Side-chain edits in a nanobody modelled against a Dorylaimia PDZ protein

The target was a PDZ domain-containing protein from Dorylaimia, possibly represented here by a single domain.

Target sequence: MSTTETVTVRMSRSDPSTIWGFRLHGGKEFSTPLVISKVTERSLSERAGLKEGDQVVSISGRSAASMFHKEAQEAIFACGDNVELVVQRY

Starting nanobody, numbered sequentially along the chain: QVQLVESGGGLVQAGGSLRLSCAASGRTSDIVATGWFRQAPGKEREFVAVVLSLFGNTDYAHSVKGRFTISRDNAKNTVYLQMNSLKPEDTAVYYCAVNLTGGELNKFGYWGQGTQVTVSS

The two are predicted to dock like this:
């Protein structure tokens, strides 16, 4: 029996050029959920507990359910130095 | 593939102004963020400013906030850096760079050749 878990991942940086260390896949234009497709080893994202396969539910309080891929990337950039992702993990 | 060409650099007296341009071609519709970076001789490259393509949000390094303004002309696929109240410490090669759709978050994977800015006292 597979279970799902809601995980809140919080990341902070001190420099706007700092790489978070993850990639996204999917989005509304592909009719698939937004998911974390890559987490870079030893990145801020890995240390914060983000995992490949996590389905993005919200980006700093904003629902990701109907976001286009580019929209989601820009929403994360727009968070500035403090990003909160709520994800569903299977 | 995106190509970026910077222009507008030059020599200017302290207190003066310059406007840099970053013209993009190729996969310009895929640009998520356009940033300006600079590198002085013997120093690490540092972040200067960024603008988002869709939302238009901007952000700046603390050292340039209030003096520099980043902007975008979507019709020309060109991003500008207006630099006012220039100081000798602003002397550097200035690069524009972009993050594309599907790229690693906050990673600028495509870079221009750079344009020299020299601020004399």
């Amino acid at each position: 029996m597979s279970t799902t878990e809601t995980v809140t991942v919080r990341m902070s940086r001190s420099d706007p050029s700092t790489i978070w260390g993850f990639r996204l896949h999917g989005g509304k234009e592909f009719s698939t959920p937004l998911v974390i497709s890559k987490v870079t080893e030893r990145s801020l994202s890995e240390r914060a507990g983000l995992k490949e396969g996590d389905q993005v539910v919200s980006i700093s309080g904003r629902s990701a359910a109907s976001m286009f891929h580019k929209e989601a990337q820009e929403a994360i950039f727009a968070c500035g130095d403090n990003v909160e992702l709520v994800v569903q993990r299977y | 593939q995106v190509q970026l060409v910077e222009s507008g650099g030059g020599l200017v007296q302290a207190g003066g102004s310059l406007r840099l341009s970053c013209a993009a071609s190729g996969r310009t519709s895929d640009i998520v963020a356009t940033g300006w970076f600079r590198q002085a001789p013997g120093k690490e490259r540092e972040f200067v400013a960024v603008v988002l393509s869709l939302f238009g949000n901007t952000d700046y390094a603390h050292s340039v906030k209030g003096r520099f303004t980043i902007s975008r002309d979507n019709a020309k696929n060109t991003v500008y850096l207006q630099m006012n109240s220039l100081k000798p410490e602003d002397t550097a090669v200035y690069y524009c760079a972009v993050n594309l759709t599907g790229g690693e978050l906050n990673k600028f994977g495509y870079w221009g050749q750079g344009t020299q800015v020299t601020v004399s006292s």

Nothing was tested at the bench, so all structures and effects on binding are computed predictions.

The first variant, G102E/E104S, was predicted to destabilize the complex severely. In the starting design, the backbone of CDR3 residue Gly102 hydrogen-bonded to the target's Arg23 and Gln73, while Glu104 lay against target Ile19 and Gly21 and bonded to Thr40. The variant could not be placed reliably. Serine may have been too short to reach Thr40, or glutamate may have strained the loop. The start remained the baseline.

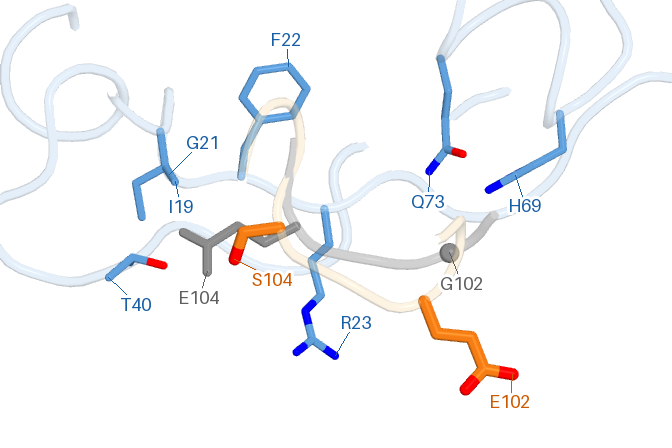
G102E/E104S near target Arg23, Thr40 and Gln73, with old side chains in gray, new ones in orange and target residues in blue. Each close-up shows one of several predicted models, with close polar atoms joined by dashes; the description keeps to bonds found in a majority of the models.

S53N/L54K/F55K/N106H was also far inferior by the score. In CDR2, Ser53 had only grazed the target, but Leu54 and Phe55 had rested on its helix at Glu71 and Glu74. In CDR3, Asn106 had hydrogen-bonded to target Arg13 and the backbone of Pro16 and Thr18. Although lysines might seem suited to neighbouring glutamates, no dependable binding mode emerged, and no single edit could be blamed.

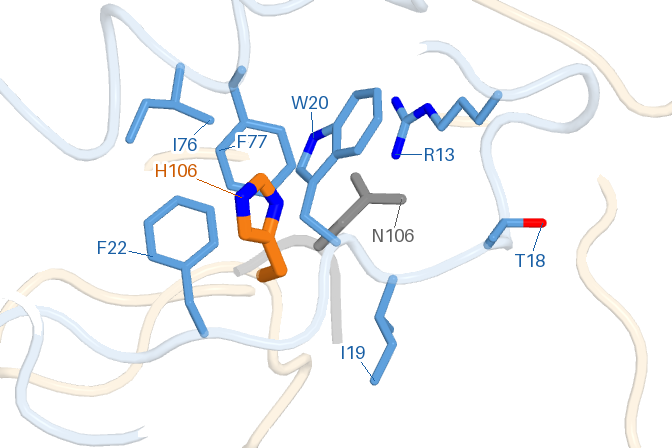
N106H with target Arg13, Thr18, Trp20 and Phe77.

L54Q/N106D was predicted to impair binding greatly and likewise left the arrangement uncertain. Aspartate resembles asparagine in shape but cannot donate side-chain hydrogen bonds, which may have mattered beside the target's Pro16 and Thr18 backbone. Glutamine could also have disturbed the fit of Leu54 against the helix.

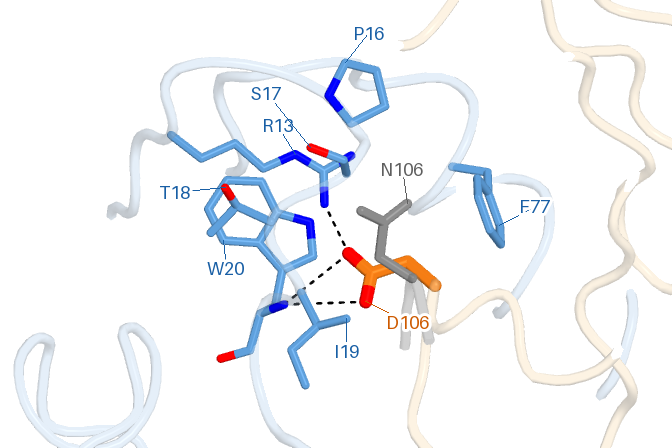
N106D with target Arg13, Pro16 and Thr18.

A33L/N106G was predicted to stabilize the complex and became the baseline. CDR1 residue 33 still touched target Phe77, now with more hydrophobic surface to offer the ring. Gly106 gave up the asparagine's hydrogen bonds, which were evidently dispensable in this combination. Elsewhere, binder Ser53 and Thr101 reached target Lys70 and binder Asp59 met Pro16, while binder Asn99 and Leu100 lost their bonds to Gln73. Better burial of Phe77 or a freer CDR3 could each explain the gain.

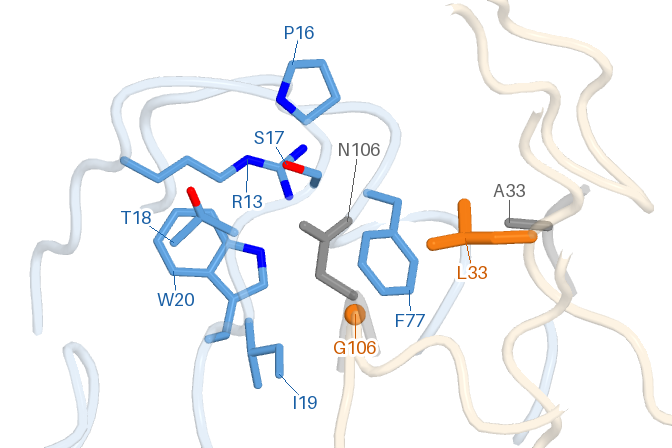
A33L/N106G with target Arg13, Pro16, Thr18 and Phe77.

A large loss of predicted binding followed from L33A/F55L/T101I/L105I. Besides shrinking binder residues 33 and 55, it altered Thr101, beside target Lys70, and Leu105, which had paired its backbone with target Trp20 and Phe22 and nestled among Phe22, Leu24, Gln73, Ile76 and Phe77. Isoleucine branches close to the backbone and may have fitted that pocket poorly, but no trustworthy structure was obtained to test this.

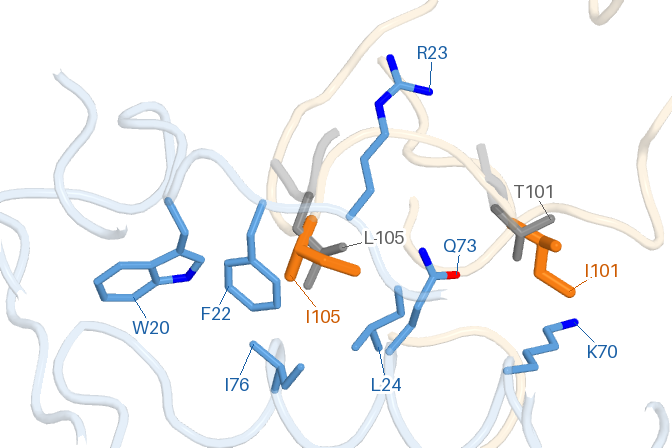
T101I/L105I with target Phe22, Leu24, Lys70 and Ile76.

V50I/L52A, in CDR2, was superior by the score and was carried forward. Val50 had merely brushed target Pro16, whereas Ile50 reached Phe77. Ala52 kept contact with Phe77, exchanging target Ala78 for Glu74. Binder Asn57 and Asp59 also met Phe77 and Ser53 bonded to Glu74, although a few contacts were lost, including that of binder Val32 with Phe77. Enlarging one side chain while trimming the other apparently let CDR2 settle around the ring.

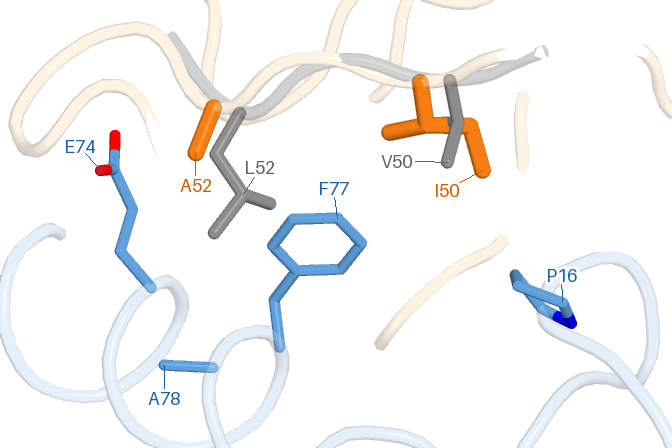
V50I/L52A with target Pro16, Glu74, Phe77 and Ala78.

On its own, L105M was predicted to improve binding, and it joined the baseline. Leu105 had by then retained backbone bonding only to target Phe22. Met105 extended this to Trp20 and Gly21, and its side chain met Trp20 as well as Phe22, Leu24, Gln73 and Ile76. Binder Thr101 traded its Lys70 contact for a hydrogen bond to Gln73, and Glu104 regained Ile19. The flexible, unbranched methionine probably filled the pocket while letting the backbone align with the target strand.

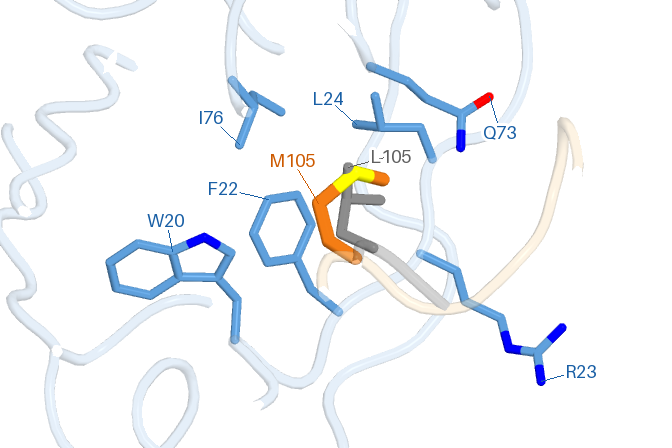
L105M among target Trp20, Phe22, Leu24, Gln73 and Ile76.

T34V/G109A left predicted binding essentially unchanged and was not retained. Neither binder position touched the target consistently before or after the edits, in keeping with that outcome.

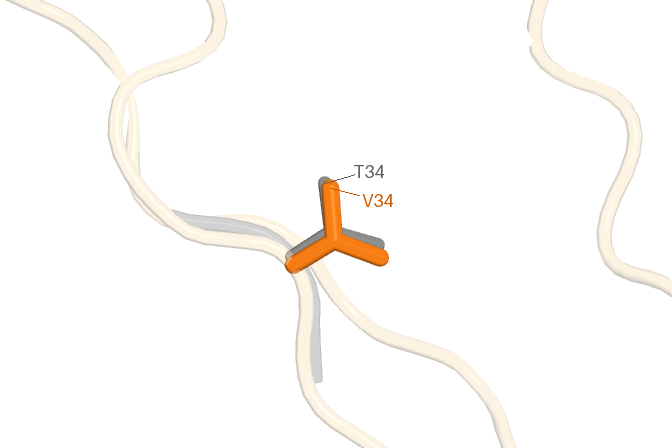
T34V, with no target residue close enough to be drawn.

T34V/M105L was inferior to the baseline by the score. Binder residue 34 again stayed clear of the target. Leu105 lost the bonds and contact with target Trp20 and the bonding to Gly21, while binder Thr101 released Gln73 and Glu104 left Ile19. Since T34V had appeared harmless in the previous variant, this reversal supported the preference for methionine.

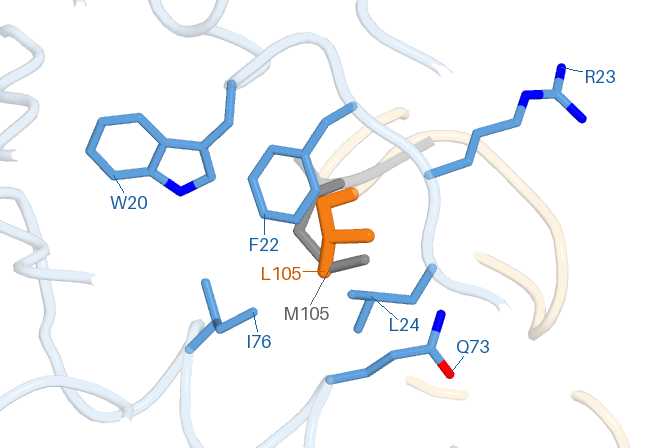
M105L among target Trp20, Phe22, Arg23, Leu24 and Ile76.

V32G/F55L/L100P/G103F was predicted to destabilize the complex markedly. Gly32 lost the valine's close contact with target Lys70 and Gln73, and Leu55 held Glu74 but no longer covered Glu71. Pro100 preserved the backbone bond to Gln73, while Phe103 made little contact despite its size. Binder Asn99 gained bonds to Gln73, but Gly102 lost Arg23 and Ile50 lost Pro16. Thinner coverage of the helix was one plausible cause.

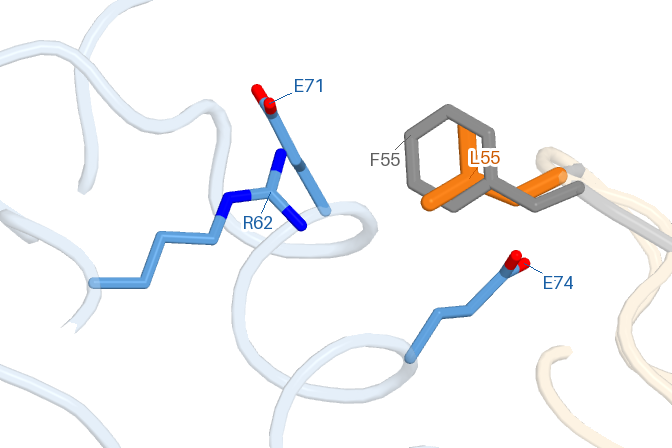
F55L with target Arg62, Glu71 and Glu74.

L33K/G106P was far inferior by the score, and its position on the target was unresolved. Lysine would bring a charge to where Leu33 had met target Phe77. Proline would stiffen CDR3 immediately after Met105, where glycine had skirted the target loop from Arg13 to Trp20. Either could have disrupted the fit.

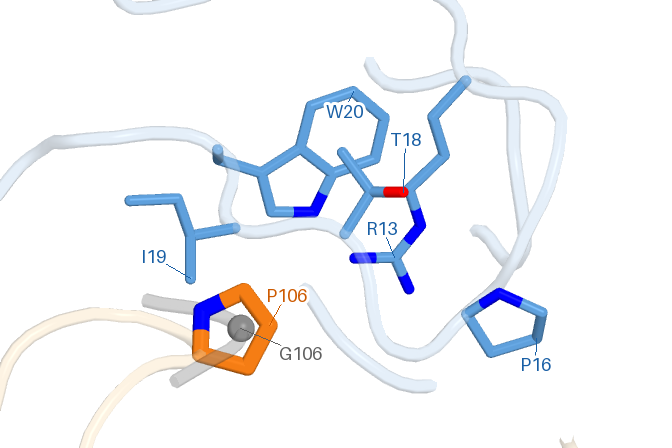
G106P with target Arg13, Pro16, Thr18, Ile19 and Trp20.

The single edit I50L was predicted to impair binding sharply. Ile50 had bridged target Pro16 and Phe77, whereas Leu50 scarcely reached Pro16 and lost Phe77. Binder Asp59 also left Phe77, and Thr101 lost its bond to Gln73. Because these isomers are similar in size and hydrophobicity, the position of the branch seemed decisive.

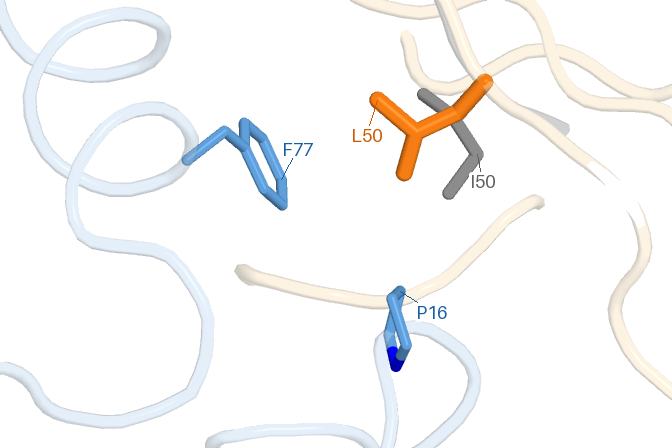
I50L with target Pro16 and Phe77.

With V32I/L54F/F55L/F108A, predicted stability fell steeply and no credible arrangement was found. Binder Val32, Leu54 and Phe55 had lined the target helix from Lys70 to Glu74, and larger residues at 32 and 54 may have crowded it. Binder Phe108 had only grazed target Pro16, though it could have supported CDR3 internally.

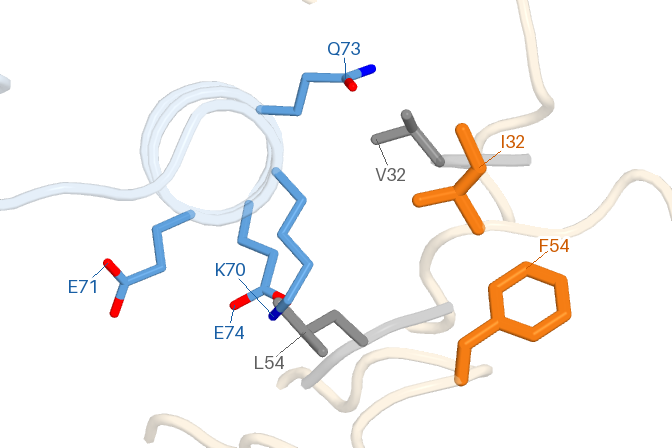
V32I/L54F with target Lys70, Glu71, Gln73 and Glu74.

I31K/I50V/N57L/K107Y scored far below the baseline. Binder Lys31 kept the backbone bond to target Lys70, Tyr107 stayed against Ile19, and Leu57 added Ala78 to its Phe77 contact. However, Val50 no longer reached Pro16, and the bonds from binder Ser53 to Glu74 and Gly102 to Arg23 disappeared. These losses, or a positive charge placed near Lys70, may have outweighed the added contact.

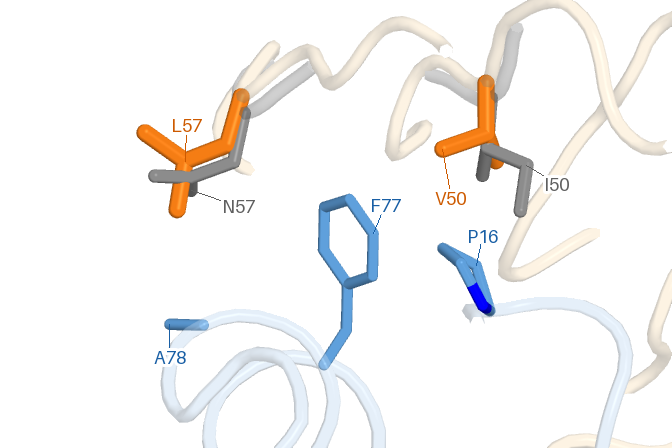
I50V/N57L with target Pro16, Phe77 and Ala78.

L33F/D59A was predicted to destabilize the complex strongly. Both new residues still touched target Phe77, with Phe33 adding Glu74 and Ala59 adding Pro16, so local contacts did not explain the result. Farther away, binder Gly102 lost its bond to Arg23 and Met105 left Leu24, hinting that the bulkier residue 33 had displaced CDR3.

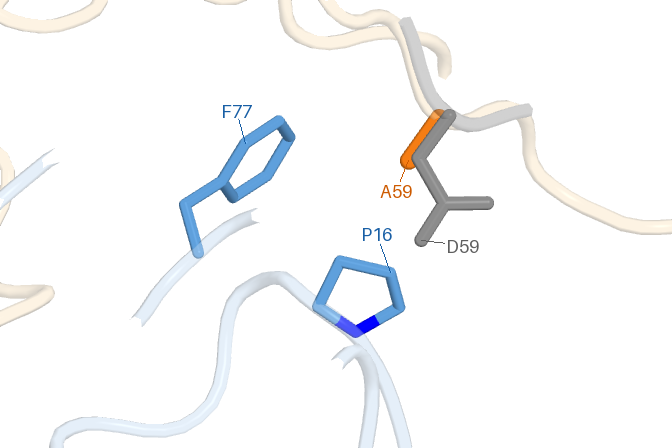
D59A with target Pro16 and Phe77.

D30N/G102E was predicted to impair binding. Binder residue 30 made no lasting contact in either form. Glu102 kept the backbone bond to target Arg23 but lost that to Gln73, while binder Val32 left Lys70 and Glu104 left Ile19. Together with the first variant, this suggested that glutamate suited the loop less well than glycine, although G102E was never tried alone.

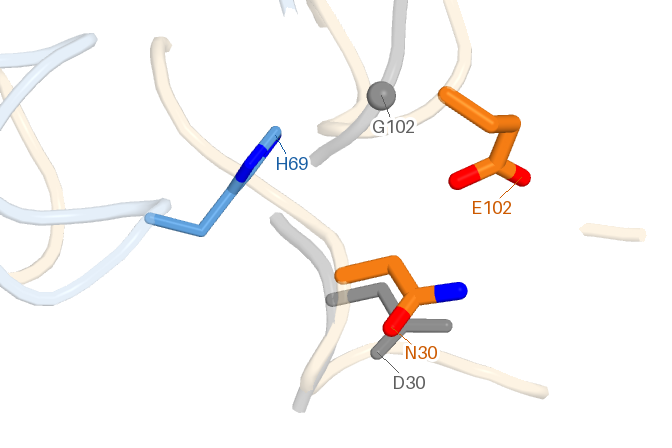
D30N/G102E with target His69.

L54N/N99Q/L100D/T101I was superior by the score and became the baseline. Asn54 kept the backbone bond to target Glu74 and shifted from Glu71 to Lys70. The longer Gln99 formed a hydrogen bond to Gln73, which Asn99 had scarcely reached, whereas Asp100 lost its backbone bond there. Ile101 rested against target His69 and Lys70 and bonded to Gln73 through its backbone. The firmer hold on this end of the helix presumably offset the departure of binder Met105 from Leu24. T101I had earlier appeared in a much weaker scoring variant, a reminder that a group's outcome need not apply to each edit.

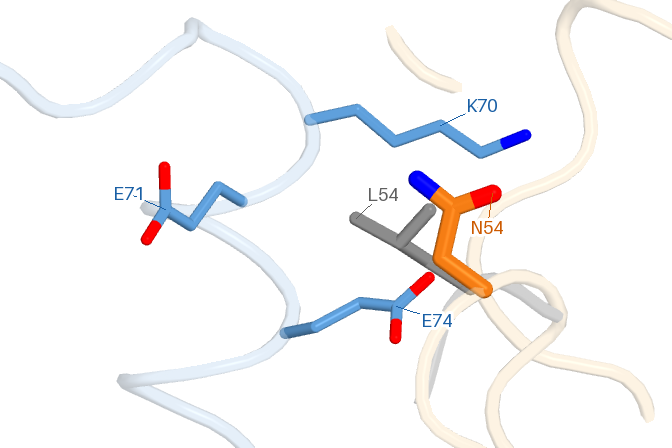
L54N with target Lys70, Glu71 and Glu74.

This design, A33L/V50I/L52A/L54N/N99Q/L100D/T101I/L105M/N106G, was the best overall. It was far superior to the start by the score, and its interface was modelled with confidence.

Final sequence: QVQLVESGGGLVQAGGSLRLSCAASGRTSDIVLTGWFRQAPGKEREFVAIVASNFGNTDYAHSVKGRFTISRDNAKNTVYLQMNSLKPEDTAVYYCAVQDIGGEMGKFGYWGQGTQVTVSS

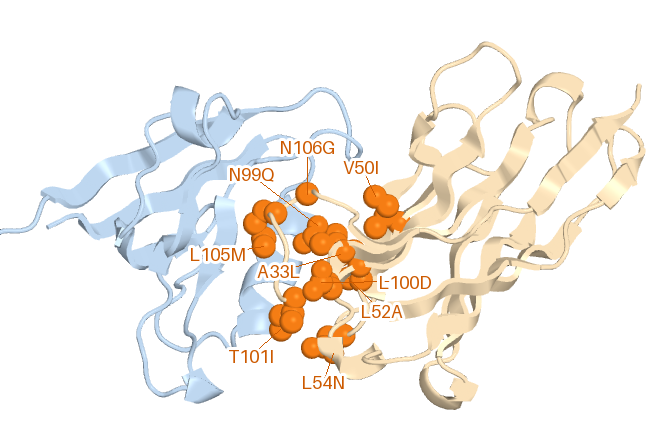
The final complex, with the target in pale blue, the binder in pale orange and side chains that differ from the start as orange spheres.

The predictions favored a binder that engaged three parts of this target. The pocket formed by target Trp20, Phe22, Gln73 and Ile76 preferred methionine to leucine at binder position 105, with backbone pairing to the strand, Glu104 reaching Thr40 and glycine at 106. Target Phe77 was best surrounded by closely fitted aliphatic side chains, namely Leu33, Ala52 and especially Ile50, which also reached Pro16. The helix from His69 to Glu74 accommodated hydrogen bonds from binder Ser53, Gln99 and the CDR1 and CDR2 backbone, together with nonpolar cover from Val32, Phe55 and Ile101.

The clearest edits to avoid were leucine at binder position 50 and a return to leucine at 105. The predictions also disfavored variants that replaced Phe55, put lysine or phenylalanine at 33, glutamate at 102, or histidine, aspartate or proline at 106, although those edits were only ever assessed alongside others.